# Binding the helical face of an XRE family regulator

The binder covers a mostly helical surface, where leucines and a tryptophan lie among charged side chains and flanking loops. This surface belongs to the target, an XRE family transcriptional regulator from Bacteroidota.

Target sequence: MPKQSSLLGTALRQQRESKKLLLRQVAAAIEVDTAFISKVERGEKRASKEQLRKLATVLDLTEPFLSKLWLADKLIETIKGEDQASEALKLAAKQLKQTI

Starting minibinder, 89 residues: SSKERQKLFLKFIRKLVPIVKEYIKEEKEAKKKYGKILKEGKISKKEVIKQYDKEVLKIAKELDDSLENAKEEYKEEMAEEKKKEAAAQ

This is the structural model for those sequences.
Amino acid sequence: MPKQSSLLGTALRQQRESKKLLLRQVAAAIEVDTAFISKVERGEKRASKEQLRKLATVLDLTEPFLSKLWLADKLIETIKGEDQASEALKLAAKQLKQTI
Amino acid sequence: SSKERQKLFLKFIRKLVPIVKEYIKEEKEAKKKYGKILKEGKISKKEVIKQYDKEVLKIAKELDDSLENAKEEYKEEMAEEKKKEAAAQ
């Protein structure tokens, strides 16, 4: 499968590196193997909602922030492959913003 | 036609909005419910977090299933439209 960027994965990696933490330190903190964290950061595996809470704690981020990226990744995956995917995401975000 | 395919895509996108709205509503309700339970102090914080995490996993599963169902319906409708267009040629 082609590797693809993940909004959540990118944010996790950037924050982990800015805090000078190793993959194995994050993996140990949330009780998963190191390969799993690496794959989540590259967008090859999806973190569970439960794991977002734990990741937020170890990385000094907020669970609401990670949840937004997690949801965005899911929506992007749901509509990918469509010519109008970028515009569709903008419309969906606008409607959600109005109800949130 | 191109216009029919566009209508099917917009129908699909419109179905996603209520699915996401329901997810957001249920997540907010779960946070409110378990925040209240935690404040009441009748069960340990560890047990509250365990129950909260279980409920959030269920809510996320329902979101995933609903999105996949909408995507599959869209794929079927689009395939049928393209088949009709090919037959018309």

The binder meets the target with two helices. All structures here are predicted, and every effect on binding is a computational judgment of the modelled interface, not a measurement. Each mutant is built on the best design so far, the incumbent, and compared with it. Replacements are always in the binder.

## The second helix and the end of the first

What happens with alanine 60 to glycine plus lysine 71 to arginine, where the original residues rest on the target's Trp70 and Thr78, respectively?

Result: The pair is predicted to be severely damaging. No reliable bound arrangement emerges, and this mutant alone cannot show which replacement is responsible.

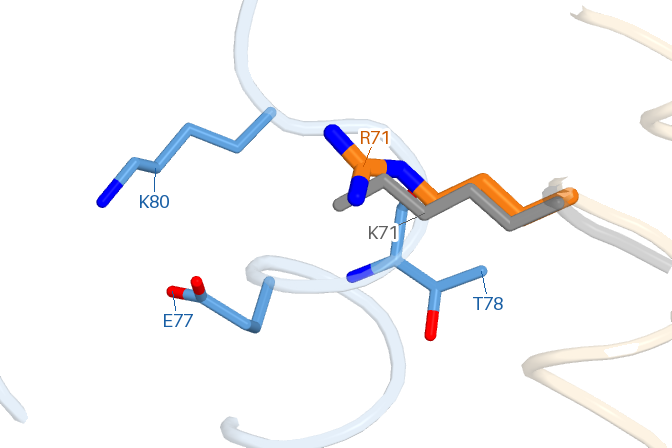
Lysine 71 to arginine near the target's Glu77, Thr78 and Lys80, with the old side chain gray, the new one orange and target residues blue. The close-ups each come from a single predicted structure, whose polar contacts are dashed; the text follows the consensus of the predictions, so the two can differ.

Does glutamate 40 to alanine matter, at a first-helix position with no lasting target contact?

Result: It is predicted to be tolerated, without gain, so the incumbent stays. Alanine makes no lasting contact either.

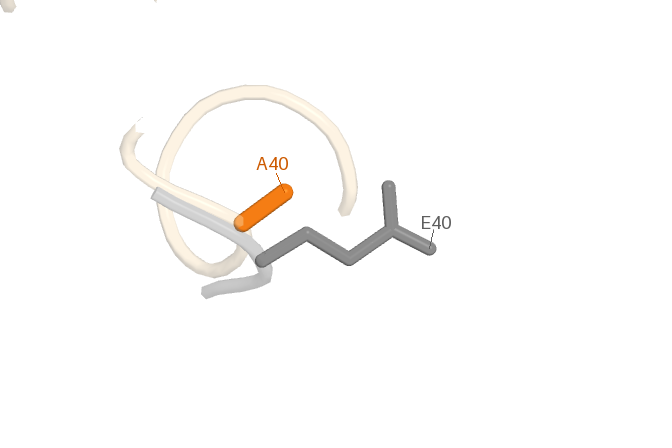
Glutamate 40 to alanine, with no target residue close enough to draw.

What does alanine 60 to glycine do alone, removing the methyl group that meets the target's Trp70?

Result: The mutant ranks far lower and has no dependable placement on the target. Glycine suffices to harm this design, perhaps through lost packing or a more flexible helix.

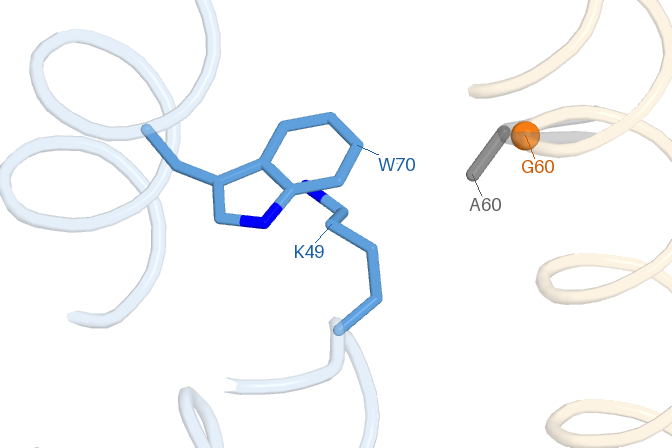
Alanine 60 to glycine beside the target's Lys49 and Trp70.

## The target's C-terminal helix and the Lys49 region

How does lysine 21 to alanine fare, given that the lysine lies against the target's Thr99?

Result: The predicted effect is positive, and this mutant becomes the incumbent. Ala21 only grazes the target's Leu96, so contacts hardly explain the gain; alanine's preference for helices may contribute.

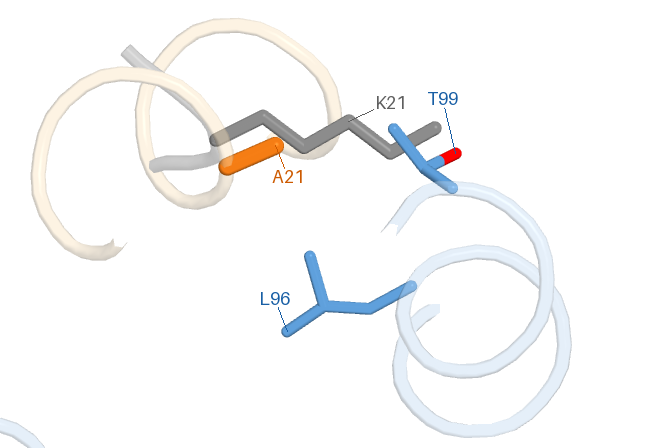
Lysine 21 to alanine near the target's Leu96 and Thr99.

What about leucine 57 to asparagine, where the leucine brushes the target's Ser48, Lys49 and Glu50?

Result: It outperforms the incumbent in silico by a wide margin and is carried forward. Asn57 hydrogen bonds to the target backbone at Lys49 and Glu50, and also to the Glu50 side chain. Binder Ala60, Asp64 and Glu68 gain packing too. A short amide probably suits this polar spot, where leucine can offer no hydrogen bonds.

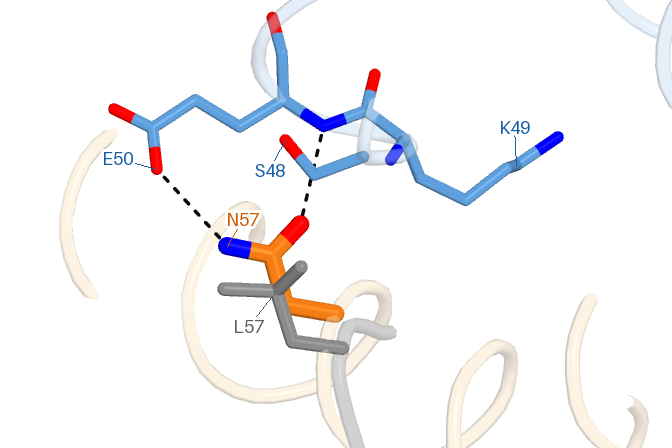
Leucine 57 to asparagine facing the target's Ser48, Lys49 and Glu50.

Binder Tyr23 hydrogen bonds to the target's Lys49 and leans on its Trp70. What follows from tyrosine 23 to valine?

Result: The replacement is computed to be strongly unfavorable. Val23 holds no steady contact, and binder Asn57 loses its bond to the target's Glu50 side chain. Despite new contacts elsewhere, tyrosine's reach and hydroxyl seem hard to replace.

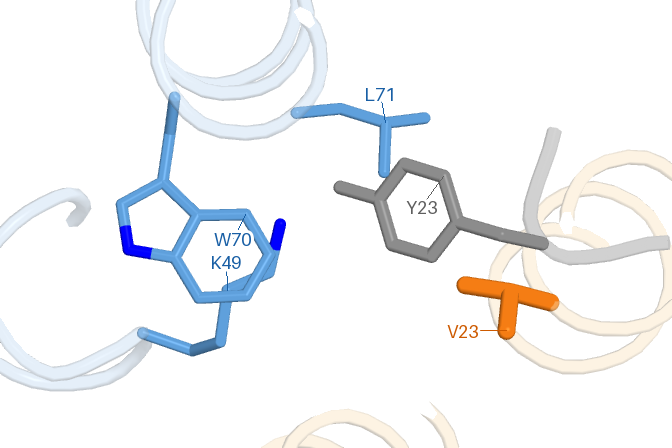
Tyrosine 23 to valine near the target's Lys49, Trp70 and Leu71.

Binder Phe12 covers the target's Thr78 and Ile79, while binder Ile24 meets the target's Leu96 and Ile100. How do phenylalanine 12 to alanine and isoleucine 24 to valine fare together?

Result: They rank far lower, with no convincing complex. Lost hydrophobic bulk is a plausible cause, though neither replacement is isolated.

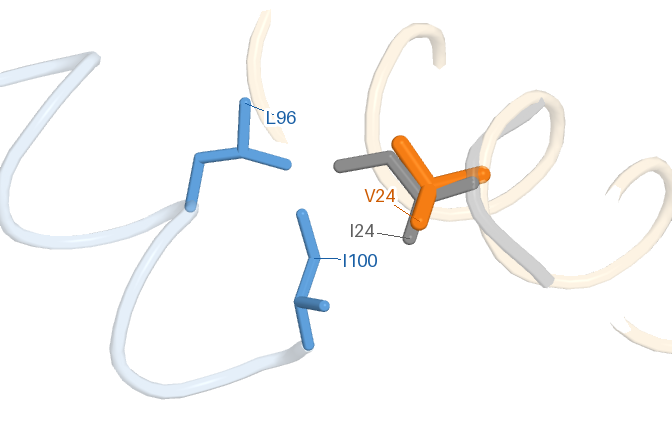
Isoleucine 24 to valine beside the target's Leu96 and Ile100.

## Along the binder's second helix

What does leucine 67 to tyrosine do, where the leucine nestles against the target's Lys74 and Leu75?

Result: The predicted effect is strongly negative. Tyr67 keeps the target's Lys74, leaves Leu75 and hydrogen bonds to Thr78, while binder Asp64, Glu68 and Lys71 lose packing. The larger ring may unsettle its neighbors.

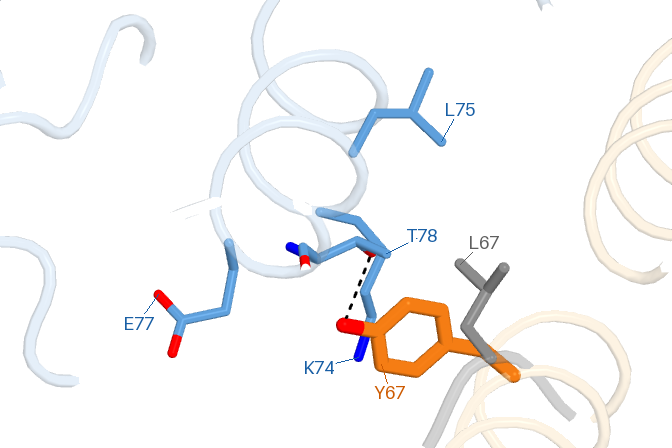
Leucine 67 to tyrosine among the target's Lys74, Leu75, Glu77 and Thr78.

Binder Asp64 touches the target's Arg46 and Lys74, forming a salt bridge with the arginine. What comes of aspartate 64 to glutamine?

Result: The mutant greatly underperforms in silico. Gln64 hydrogen bonds to the target's Lys74 but gives up Arg46, and binder Glu68 loses its salt bridge to that lysine. This basic patch appears to prefer a negative partner.

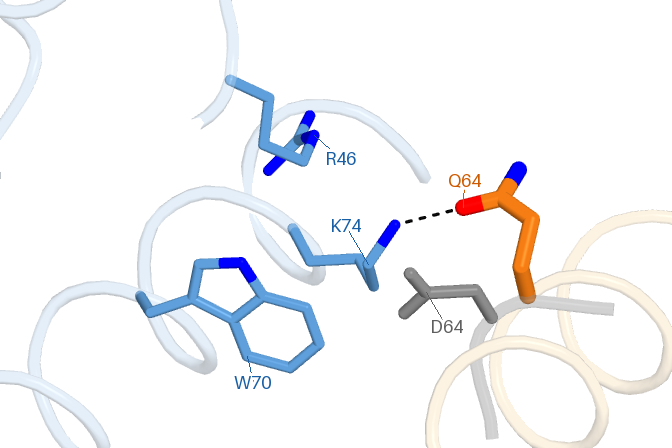
Aspartate 64 to glutamine near the target's Arg46, Trp70 and Lys74.

What if asparagine 57 to glutamine lengthens the amide that bonds to the target's Lys49 and Glu50?

Result: It ranks lower. Gln57 finds no steady partner, suggesting that the extra methylene carries the amide out of position.

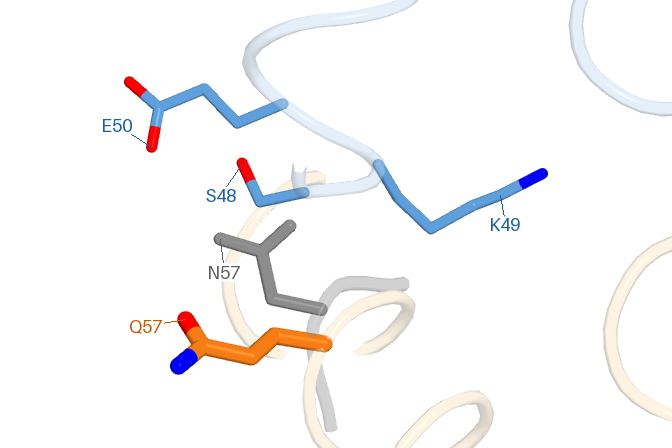
Asparagine 57 to glutamine by the target's Ser48, Lys49 and Glu50.

Binder Asp53 forms a salt bridge with the target's Arg53 but presses against its like-charged Glu50. Which way does aspartate 53 to glycine tip the balance?

Result: It is computed to be unfavorable. Gly53 merely skims the target's Glu50. The lost salt bridge, or a looser helix, probably outweighs any relief from repulsion.

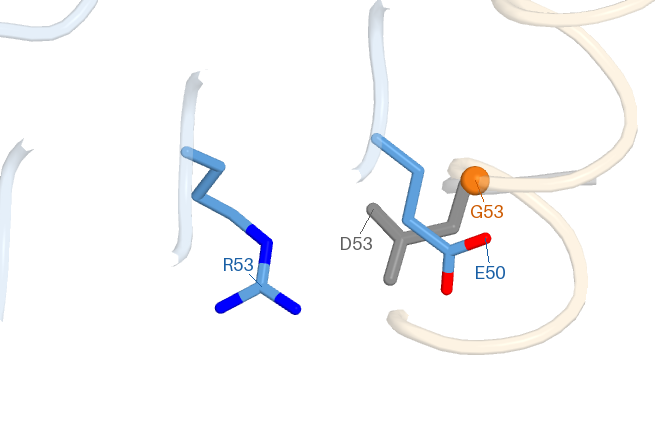
Aspartate 53 to glycine opposite the target's Glu50 and Arg53.

How do alanine 60 to glycine and lysine 71 to arginine fare in this incumbent, where the alanine touches the target's Lys49 and Trp70, and the lysine its Thr78?

Result: The pair is predicted to be advantageous, and both are kept. Gly60 makes only faint contact, while Arg71 lies on the target's Thr78 and hydrogen bonds to its backbone. That bond may help, though arginine is never tested alone. The same pair ranks far lower in the starting design, so Ala21, Asn57 or both apparently make glycine affordable.

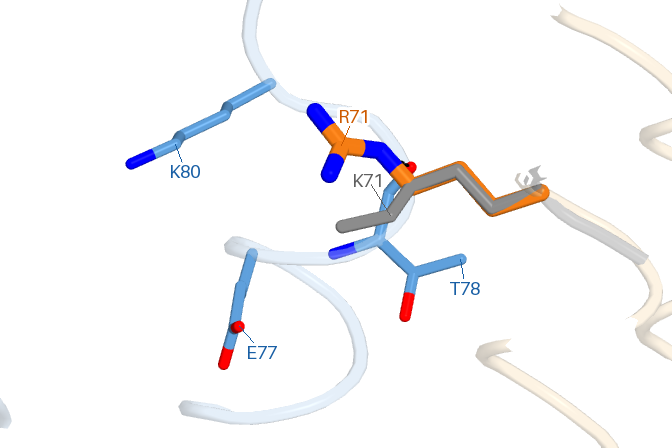
Lysine 71 to arginine alongside the target's Glu77, Thr78 and Lys80.

## The hydrophobic face of the first helix

What about isoleucine 24 to leucine with lysine 84 to arginine, where the isoleucine meets the target's Leu96 and Ile100 and the lysine has no steady contact?

Result: The mutant ranks about level and is not kept. Leu24 grazes the target's Leu71, and binder Arg84 remains uninvolved.

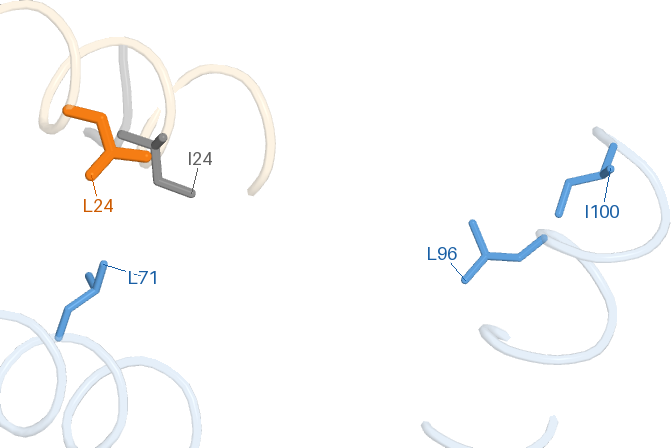
Isoleucine 24 to leucine near the target's Leu71, Leu96 and Ile100.

Binder Phe9 lies across the target's Glu82, Gln84 and Ala88. What does phenylalanine 9 to arginine bring?

Result: The predicted effect is neutral, and phenylalanine stays. Arg9 forms a salt bridge with the target's Glu82, while binder Phe12 loses the target's Ile79. Charge pairing may roughly repay the lost packing.

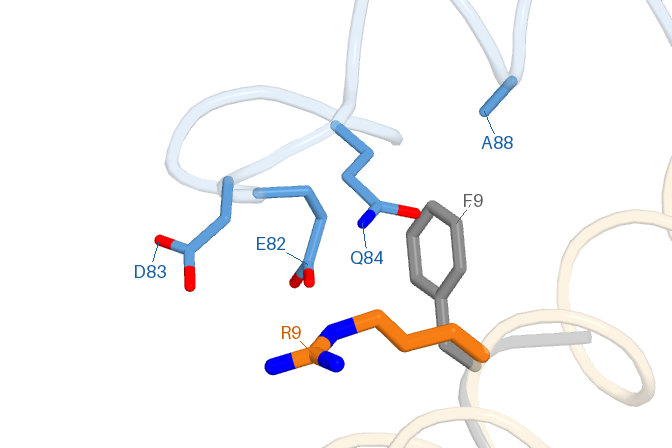
Phenylalanine 9 to arginine by the target's Glu82, Asp83, Gln84 and Ala88.

What happens with isoleucine 13 to leucine plus leucine 16 to tyrosine, at positions touching the target's Ala88 and Thr78, respectively?

Result: The combination is predicted to be highly damaging, leaving no trustworthy bound structure. Crowding by tyrosine is one possibility, but either replacement could be responsible.

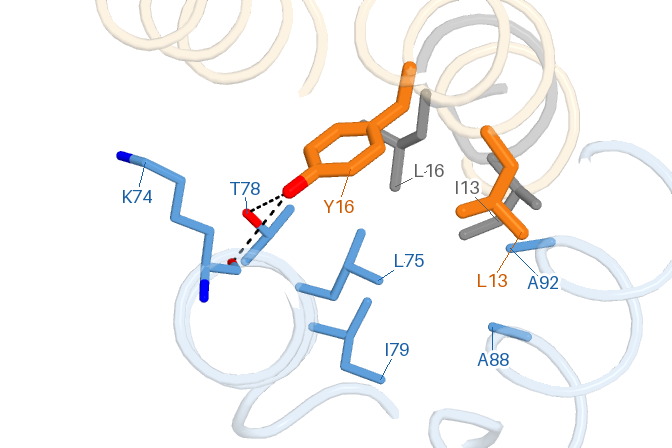
Leucine 16 to tyrosine and isoleucine 13 to leucine amid the target's Leu75, Thr78, Ile79, Ala88 and Ala92.

How does isoleucine 24 to leucine fare alone, at the contact with the target's Leu96 and Ile100?

Result: It is predicted to be tolerated, and the incumbent stands. Leu24 lightly touches both residues and the target's Leu71, so close packing here seems dispensable.

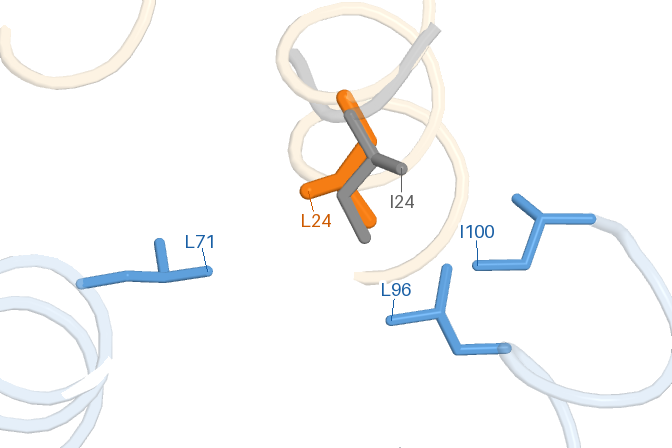
Isoleucine 24 to leucine with the target's Leu71, Leu96 and Ile100.

## Around the target's Lys49 and Lys74

Binder Leu10 has no steady target contact, whereas binder Asn57 bonds to the target's Lys49 and Glu50. What follows from leucine 10 to alanine with asparagine 57 to glutamate?

Result: The mutant underperforms badly in silico. Neither new residue holds the target, and binder Asp64 shifts its salt bridge from the target's Arg46 to Lys74. Glutamate is the likelier cause, being as long as glutamine and negative near the target's Glu50, but it is not tested separately.

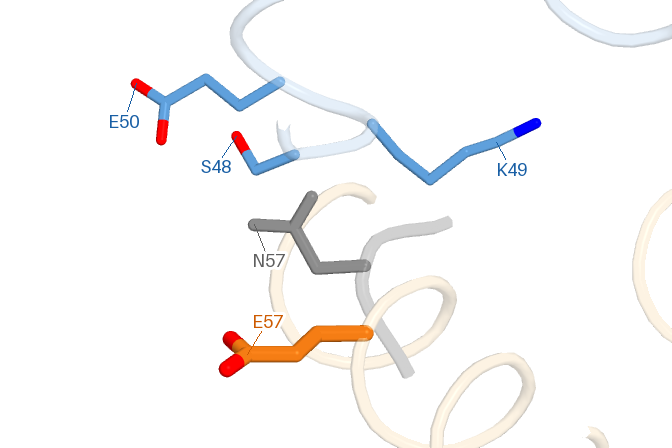
Asparagine 57 to glutamate near the target's Ser48, Lys49 and Glu50.

Binder Glu27 pairs with the target's Lys49 but sits near its negative Glu63. What does glutamate 27 to glutamine do?

Result: It ranks about the same and is not adopted. Gln27 hydrogen bonds to the target's Lys49; losing an attraction and a repulsion together may cancel out.

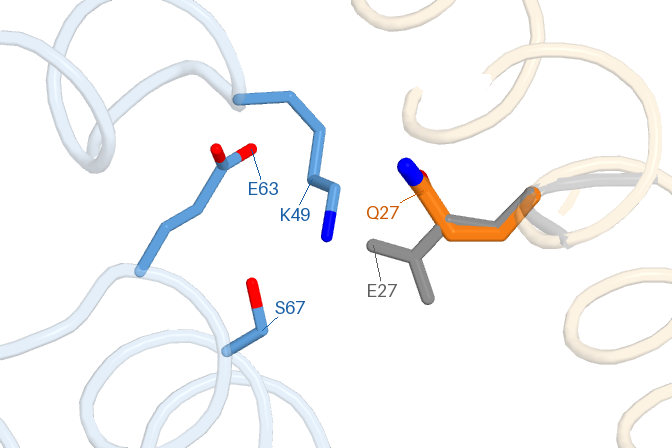
Glutamate 27 to glutamine among the target's Lys49, Glu63 and Ser67.

How does leucine 67 to tyrosine fare in the binder carrying Gly60 and Arg71, where the leucine still contacts the target's Lys74 and Leu75?

Result: It is again computed to be strongly unfavorable. Tyr67 keeps both contacts and adds the target's Thr78, yet binder Glu68 again loses packing against the target's Lys74. The ring probably fits poorly, even while touching more of the target.

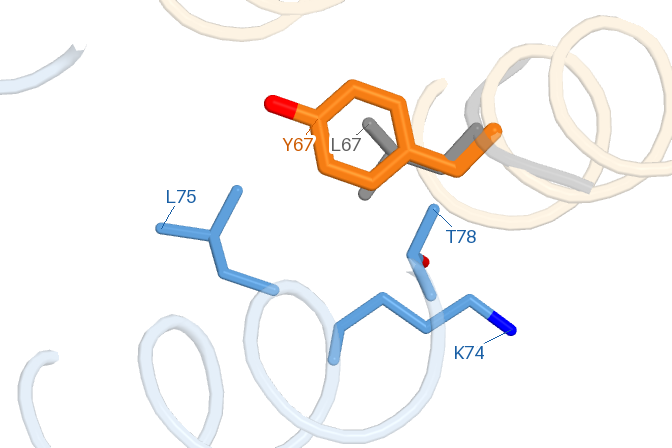
Leucine 67 to tyrosine against the target's Lys74, Leu75 and Thr78.

## The whole interface

The best design carries lysine 21 to alanine, leucine 57 to asparagine, alanine 60 to glycine and lysine 71 to arginine. It ranks far higher than the start, with a confidently predicted interface.

Final sequence: SSKERQKLFLKFIRKLVPIVAEYIKEEKEAKKKYGKILKEGKISKKEVIKQYDKEVNKIGKELDDSLENAREEYKEEMAEEKKKEAAAQ

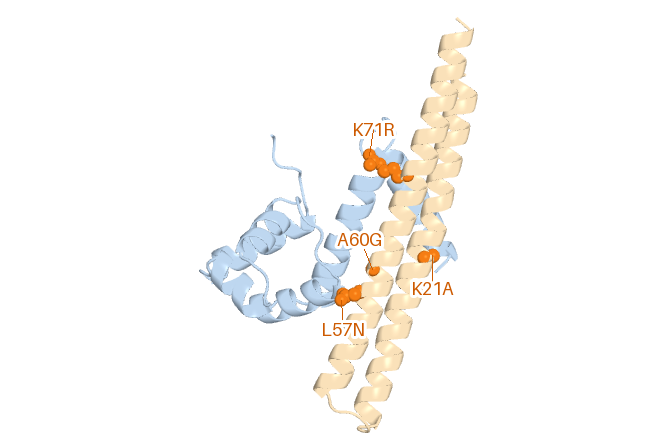
The final complex, with the target pale blue, the binder pale orange and side chains that differ from the start as orange spheres.

The predictions favor a short amide at binder position 57 for the target's Lys49 and Glu50, tyrosine at 23 for its Lys49 and Trp70, and aspartates at 53 and 64 for its Arg53 and Arg46. They also favor leucine at binder position 67 and alanine at 21. Binder Phe12, Ile13 and Leu16 supply hydrophobic packing that seems worth keeping, although the evidence comes from paired replacements. Binder Arg71 with Gly60 is favored only in the design already carrying Ala21 and Asn57.

There is predicted latitude in the binder for arginine at 9, leucine at 24, glutamine at 27 and alanine at 40. The predictions argue against longer side chains at 57, tyrosine at 67, valine at 23, glycine at 53 and neutral glutamine at 64.